User: What surface does this nanobody cover on its target, a two-component response regulator from Methanoregulaceae?

Target: MTKSILIVEDDPVISQLIAWRLKKLGYGVVGTAQTAEEAISRIRSGAPDLVLLDIVLEEGVDGTALGSQIRKEYHIPFIYLTAHSDDETLSRAIETGPSGFLLKPFKDEELKVAIEVALKQVPGV

Starting nanobody: QVQLVESGGGLVQAGGSLRLSCAASGSNGSILYMGWYRQAPGKQRELVAAILDDGDLFYGDFVKGRFTISRGNAKNTVYLQMNSLSVEDTAVYYCAAIIWTRRLGYTVYWGQGTQVTVSS

Predicted starting complex, target first:
């Protein structure tokens, strides 16, 4: 059964690259979202098994608010993508209960391992 | 500082061909991706073709085998061979690259664009 993944990343070039890497690794891609609102819409319609979520979205939108919402309302595992965020940002992110962090840049093997670990930690499977 | 310089655009009659080139300079990092995008007036920028550092190629659906992306021997240059051009291909064509460095991480760079105009 192919696991489907939603990508939340405000840069469309980077999100397309991540999507290609996921497909190469054998995952389905529900789609990409550039904003929190679009992400929620895709979660509702596509029911992804996991969300990859950039900590910092364009225009200063805090991805950790979205992470908190995903945990509390949808109960879908999510992994933050980060580029050496400061301690305050990391502290906020940790409190939202993610299933992992990927430090950019990451290799295909790191991406695969993080996803597989996150999927195995979901209770009730 | 990274610069992407496109060339090869211009005016061509429908059914004709053009070859675009893009050269990246000033990079002290790894080029992970180079690709071509286009934007017609009033439309969103869309992928034309891309080549990843491992050699994988991707094309937008509208290409339908008419365009070919390739990379130069130096790997900091990409080409787009465009054949069987139609008026719908008229747009500004942009080169893009994703370059990784330890200091900046993944960074997307854009060229200034080159105009392609296809006359009927």
């Amino acid at each position: 059964m192919t696991k489907s993944i939603l990508i939340v990343e405000d840069d469309p070039v980077i999100s397309q690259l991540i999507a290609w890497r996921l497909k190469k690794l054998g995952y389905g891609v529900v789609g990409t979202a550039q904003t929190a609102e679009e992400a929620i819409s895709r979660i509702r319609s596509g029911a992804p098994d996991l969300v990859l979520l950039d900590i910092v979205l364009e225009e200063g939108v805090d991805g950790t608010a979205l992470g908190s919402q995903i945990r509390k309302e949808y109960h879908i595992p999510f992994i933050y993508l980060t580029a050496h965020s400061d301690d305050e940002t990391l502290s906020r992110a940790i409190e939202t209960g993610p299933s992992g962090f990927l430090l950019k840049p990451f290799k295909d093997e790191e991406l695969k391992v993080a996803i597989e670990v996150a999927l195995k930690q979901v209770p009730g499977v | 500082q990274v610069q992407l310089v496109e060339s090869g655009g211009g005016l061509v009659q429908a059914g004709g061909s053009l070859r675009l080139s893009c050269a990246a300079s000033g990079s002290n990092g790894s080029i992970l991706y180079m690709g071509w995008y286009r934007q017609a007036p009033g439309k969103q920028r869309e992928l034309v073709a891309a080549i990843l550092d491992d050699g994988d190629l991707f094309y937008g659906d509208f290409v339908k085998g008419r365009f070919t992306i390739s990379r130069g021997n130096a790997k900091n240059t990409v080409y787009l061979q465009m054949n069987s051009l139609s008026v719908e291909d008229t747009a500004v064509y942009y080169c893009a690259a994703i370059i990784w460095t330890r200091r900046l991480g993944y960074t997307v760079y854009w060229g200034q664009g080159t105009q392609v105009t296809v006359s009927s």

Reply: The modelled site spans the target's helical Val13, Ile14, Leu17, Trp20, Lys24 and Asp108, strand residue Leu103, and loop residues Asp11, Ala83, His84, Lys104 and Pro105, although the starting nanobody cannot be placed reliably. Every structure and effect on binding here comes from computation, not experiment. Numbering runs sequentially along each chain, without an antibody scheme.

User: Is the first trial, isoleucine in place of Asp54 and methionine in place of Ile98, likely to harm binding?

Reply: Yes, it is likely harmful. With or without these mutations, in CDR2 and CDR3 respectively, the pose is too uncertain for contacts to explain why.

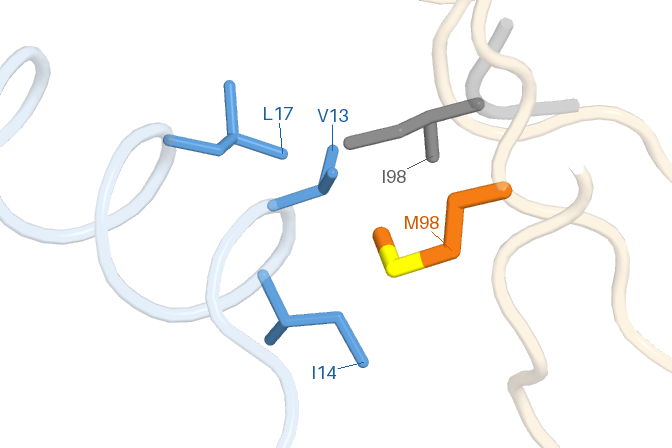
Methionine in place of Ile98, with the old side chain gray, the new one orange, and target Val13, Ile14 and Leu17 blue. In every panel, a dashed line is a polar contact in that particular model; some don't hold up in repeat predictions, and the text doesn't count them.

User: Do leucine in place of Phe58, in CDR2, and tryptophan in place of Ile98 leave binding intact?

Reply: No, they impair predicted binding. Again there is no dependable pose to interpret, and the start remains the current lead.

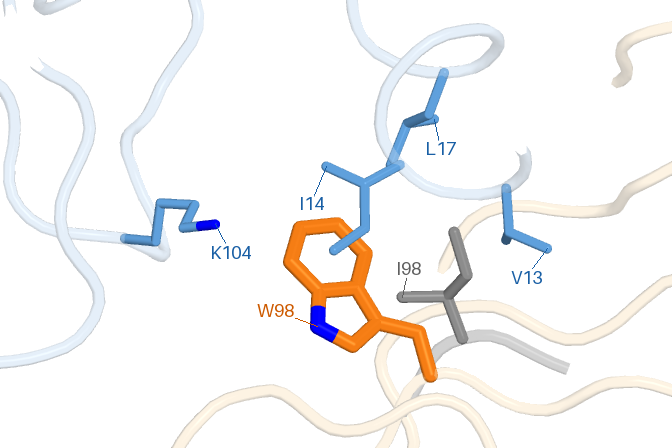
Tryptophan in place of Ile98, with target Val13, Ile14, Leu17 and Lys104.

User: With histidine in place of Phe58, how does the binder compare?

Reply: It is predicted to bind far better and becomes the current lead. A credible pose emerges, with His58 lying against the target's Trp20 and hydrogen-bonding to it. A smaller, polar ring may suit tryptophan, which offers both a flat face and a hydrogen-bond donor.

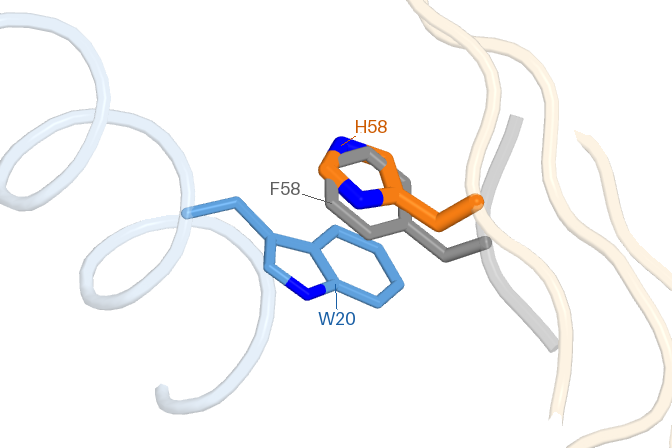
Histidine in place of Phe58, with target Trp20.

User: Are proline in place of His58 and serine in place of Tyr106 likely to hurt?

Reply: Yes, they likely do. Pro58 still meets target Trp20 but loses the hydrogen bond, and binder Ala50 loses contact with that ring. In CDR3, Tyr106 rests against target Ile14, Lys104 and Pro105, whereas little serine only grazes Lys104 and Pro105. Either mutation could be responsible.

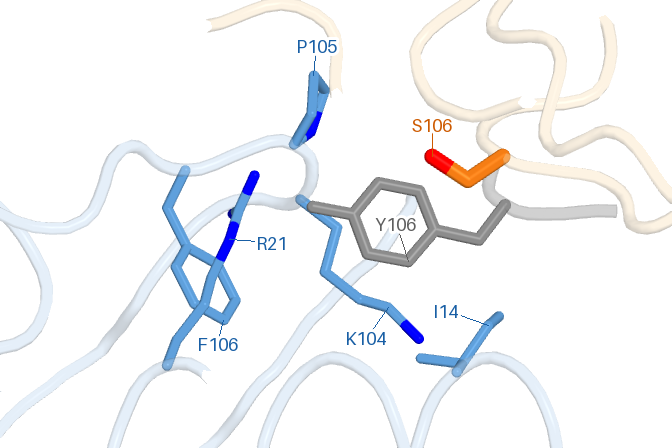
Serine in place of Tyr106, with target Ile14, Lys104 and Pro105.

User: Does binding survive phenylalanine in place of Trp100 and aspartate in place of Tyr106?

Reply: Yes, and it is predicted to improve greatly, so both join the current lead. In CDR3, Phe100 keeps tryptophan's contacts with target Lys104 and Pro105 and adds Ala83. Asp106 gives up Pro105 but stays against Ile14 and Lys104, forming a salt bridge with the lysine. Fit and charge pairing may both contribute.

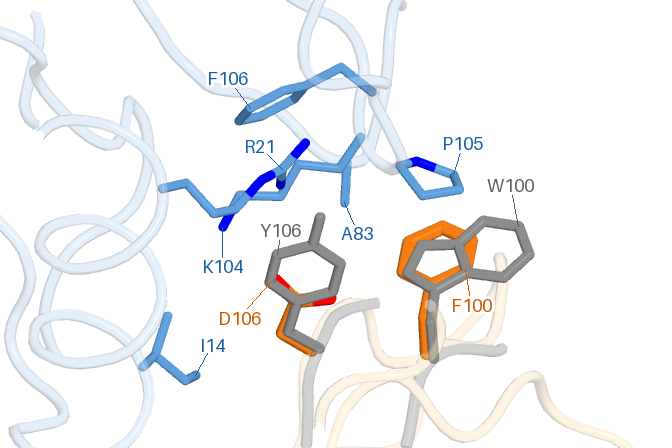
Aspartate in place of Tyr106 and phenylalanine in place of Trp100, with target Ile14, Ala83, Lys104 and Pro105.

User: How does the binder fare with leucine in place of Tyr33 and threonine in place of Val108?

Reply: It is predicted to bind better, and both mutations are carried forward. Leu33, in CDR1, keeps target Leu17 and Trp20 but releases Val13, which the binder's framework Tyr37 now touches. Thr108, in CDR3, keeps target Val13, loses Ile14 and turns a simple contact with Asp11 into a hydrogen bond. A hydroxyl plausibly suits that carboxylate, though the trial cannot divide the credit.

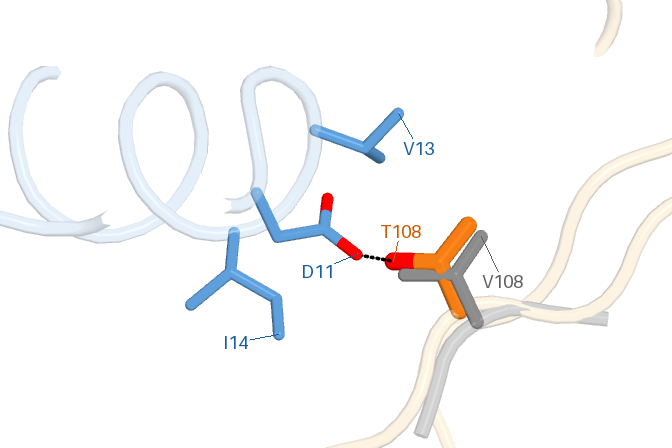
Threonine in place of Val108, with target Asp11, Val13 and Ile14.

User: Is asparagine in place of Leu32 likely to be harmful?

Reply: Yes, likely very harmful. Leu32, in CDR1, nestles against target Leu17, which asparagine hardly reaches, and binder Asp106 also loses its salt bridge to Lys104. A polar amide is probably a poor partner for this hydrophobic spot.

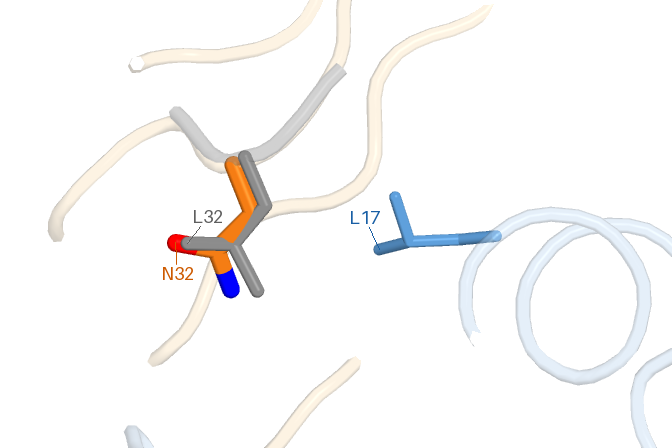
Asparagine in place of Leu32, with target Leu17.

User: Do valine in place of Leu32 and tyrosine in place of Arg102 preserve binding?

Reply: No, predicted binding weakens. The shorter valine only brushes target Leu17. In CDR3, Arg102's hydrogen bond to the target's Lys104 backbone gives way to a backbone hydrogen bond from Tyr102 to His84. Binder Asp56 and Phe100 no longer rest against Lys24 and Ala83 respectively, and Asp106 loses its salt bridge, so no single cause stands out.

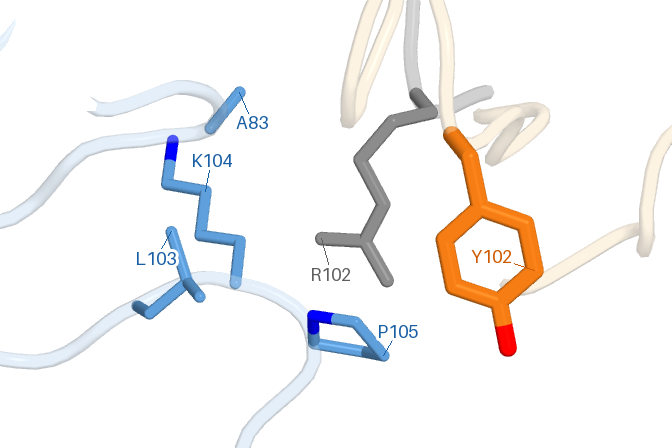
Tyrosine in place of Arg102, with target Ala83, Leu103, Lys104 and Pro105.

User: With tyrosine back in place of Asp106, how does the binder compare with the current lead?

Reply: It is expected to bind worse. Tyrosine keeps target Ile14 and Lys104, adds Pro105 and hydrogen-bonds to the backbone of target Phe106. However, the salt bridge disappears, as does binder Phe100's contact with Ala83. This lone mutation suggests that complementary charge is worth more here than broader contact.

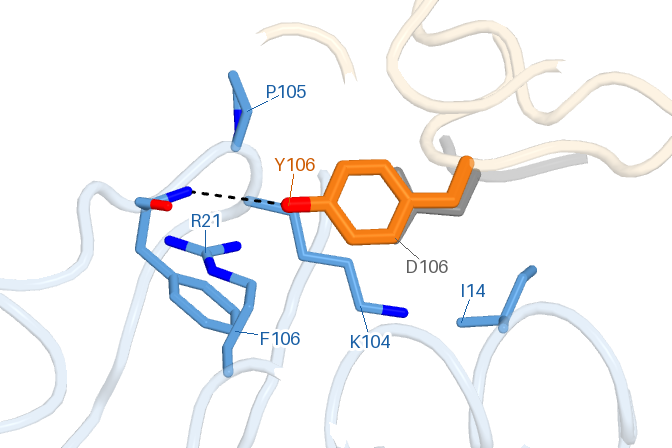
Tyrosine in place of Asp106, with target Ile14, Lys104, Pro105 and Phe106.

User: Is serine in place of Thr108 likely to damage binding?

Reply: Yes, a loss is predicted. Serine preserves the hydrogen bond to target Asp11 but loses Val13, while binder Phe100 parts from Ala83. Threonine's methyl group apparently matters, supplying nonpolar contact beside the hydroxyl.

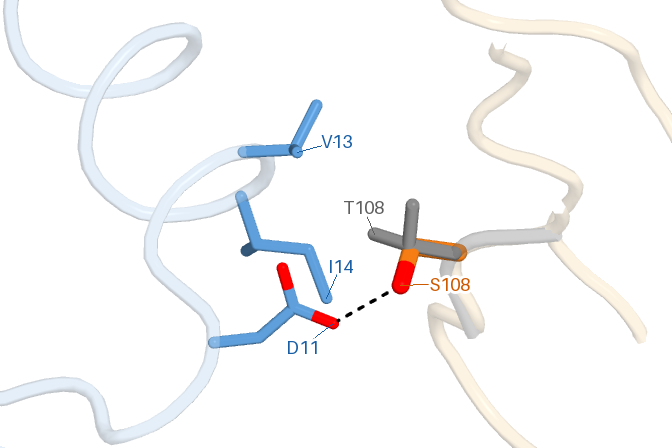
Serine in place of Thr108, with target Asp11, Val13 and Ile14.

User: Do tyrosine in place of Asp56 and aspartate in place of His58 leave binding intact?

Reply: No, they impair modelled binding. Tyr56, in CDR2, keeps contact with target Lys24 and adds Trp20 but forfeits aspartate's salt bridge to the lysine. Asp58 touches Trp20 and hydrogen-bonds to it, whereas His58 in the current lead only lies against it. The lost charge pair may outweigh these gains, but neither mutation is tested alone.

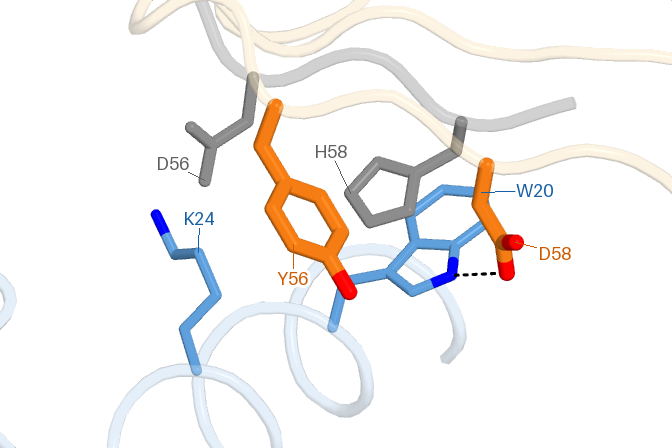
Tyrosine in place of Asp56 and aspartate in place of His58, with target Trp20 and Lys24.

User: How does binding compare with phenylalanine in place of His58 and leucine in place of Phe100?

Reply: It is predicted to be far worse. Phe58 meets target Trp20 as histidine does, while Leu100 keeps Lys104 and Pro105 but misses Ala83. Binder Asp56 also stops leaning on Lys24. Histidine's earlier advantage suggests that reversing it contributes to the drop.

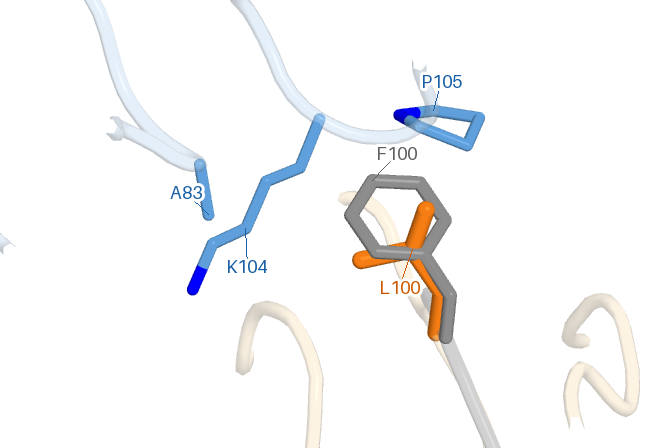
Leucine in place of Phe100, with target Ala83, Lys104 and Pro105.

User: Are glycine in place of Asp56 and glycine in place of Phe100 likely to be harmful?

Reply: No, they are likely neutral, and the current lead stays. Gly56 loses target Lys24, salt bridge included, and Gly100 loses Ala83 and Lys104, merely skimming Pro105. Binder Asp106 loses its salt bridge too, while Arg102 gains a hydrogen bond to the target's Leu103 backbone. The contacts do not explain why so much loss is tolerated.

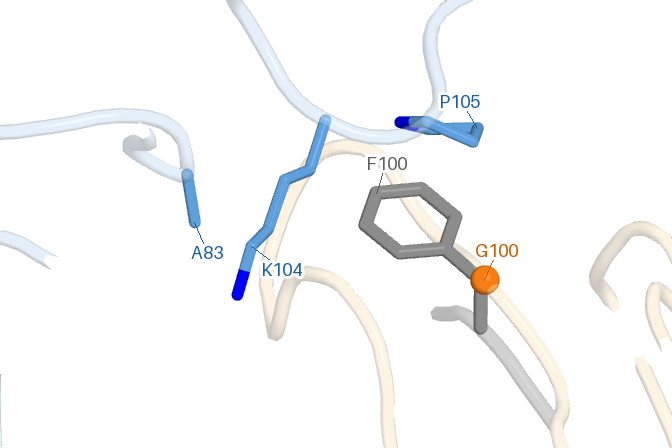
Glycine in place of Phe100, with target Ala83, Lys104 and Pro105.

User: Does binding hold with valine in place of Leu33 and isoleucine in place of Phe100?

Reply: No, predicted binding falls sharply. Val33 retains target Leu17 but loses Trp20, and Ile100 retains Lys104 and Pro105 but loses Ala83. Both side chains branch near the backbone and reach less far. Since glycine at 100 is tolerated alongside Gly56, lost reach at 100 alone seems an insufficient explanation.

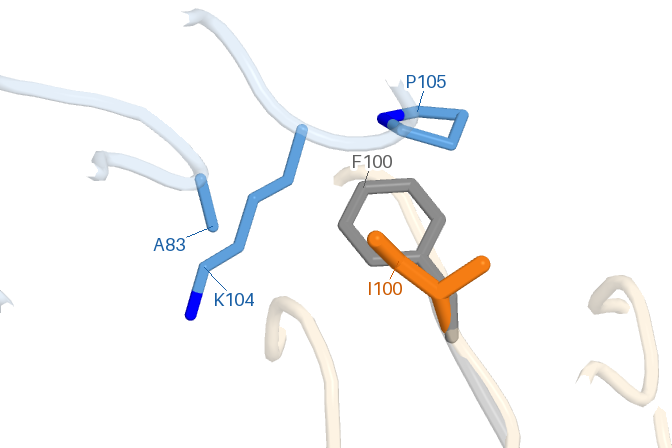
Isoleucine in place of Phe100, with target Ala83, Lys104 and Pro105.

User: With tyrosine in place of both Phe100 and Asp106, how does the binder compare?

Reply: It is computed to bind worse. Tyr100 keeps target Lys104 and Pro105, trading Ala83 for a hydrogen bond to the Lys104 backbone. Tyr106 adds Pro105 but sacrifices the salt bridge. That mutation is unfavorable alone, so Tyr100 need not be at fault.

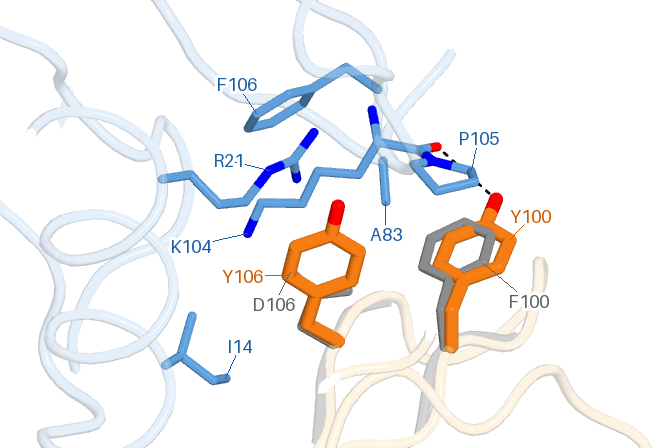
Tyrosine in place of both Asp106 and Phe100, with target Ile14, Ala83, Lys104 and Pro105.

User: Are threonine in place of Leu57 and histidine in place of Thr107 likely to hurt?

Reply: No, they are likely neutral, and neither is kept. Position 57, in CDR2, makes no lasting target contact with either side chain, and position 107, in CDR3, only grazes target Ile14 either way. Both probably lie too far to the margin to matter much.

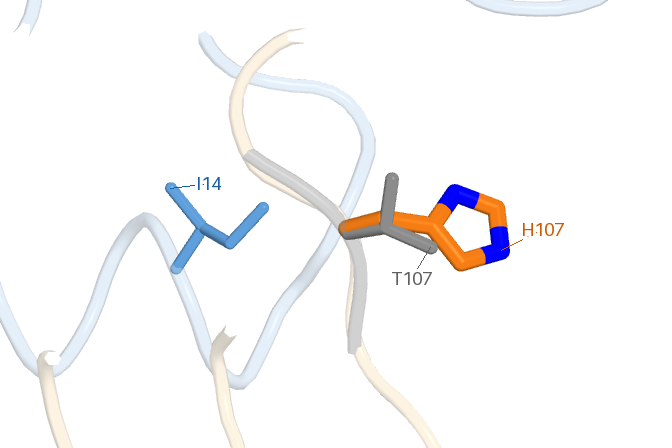
Histidine in place of Thr107, with target Ile14.

User: Which design is best overall?

Reply: The design from the sixth trial, carrying Leu33, His58, Phe100, Asp106 and Thr108. It is predicted to bind far better than the start, with a confidently modelled interface.

Final nanobody: QVQLVESGGGLVQAGGSLRLSCAASGSNGSILLMGWYRQAPGKQRELVAAILDDGDLHYGDFVKGRFTISRGNAKNTVYLQMNSLSVEDTAVYYCAAIIFTRRLGDTTYWGQGTQVTVSS

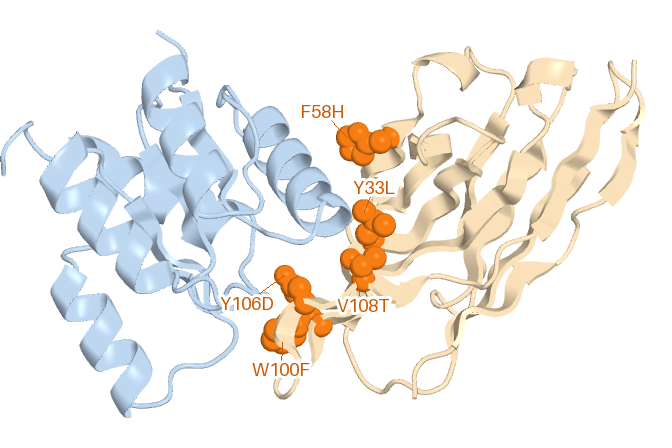
The whole final complex, with the target pale blue, the binder pale orange and side chains that differ from the start as orange spheres.

User: What does this target want from a binder?

Reply: The predictions favor hydrophobic cover for its helical face: binder Leu32, Leu33 and Leu52 on target Leu17, and binder Ile98 across Val13, Ile14 and Leu17. Framework Tyr37 and Trp110 also cover Val13. Target Trp20 is surrounded by binder Leu33, Leu47, Ala50, Leu52 and position 58, where histidine is strongly preferred to phenylalanine.

Around that face, they favor polar partners: binder Asp106 for target Lys104, and binder Thr108, whose hydroxyl and methyl suit Asp11 and Val13. Binder Asp54 and Asp56 pair with Lys24, Arg102 bonds to the Lys104 backbone, and Phe100 spans Ala83, Lys104 and Pro105, although glycines at 56 and 100 together do about as well.

The predictions argue against asparagine at 32, tyrosine at 106 and serine at 108. Less certainly, because they appear only in paired mutations, valine at 32 or 33 and leucine or isoleucine at 100 are also best avoided.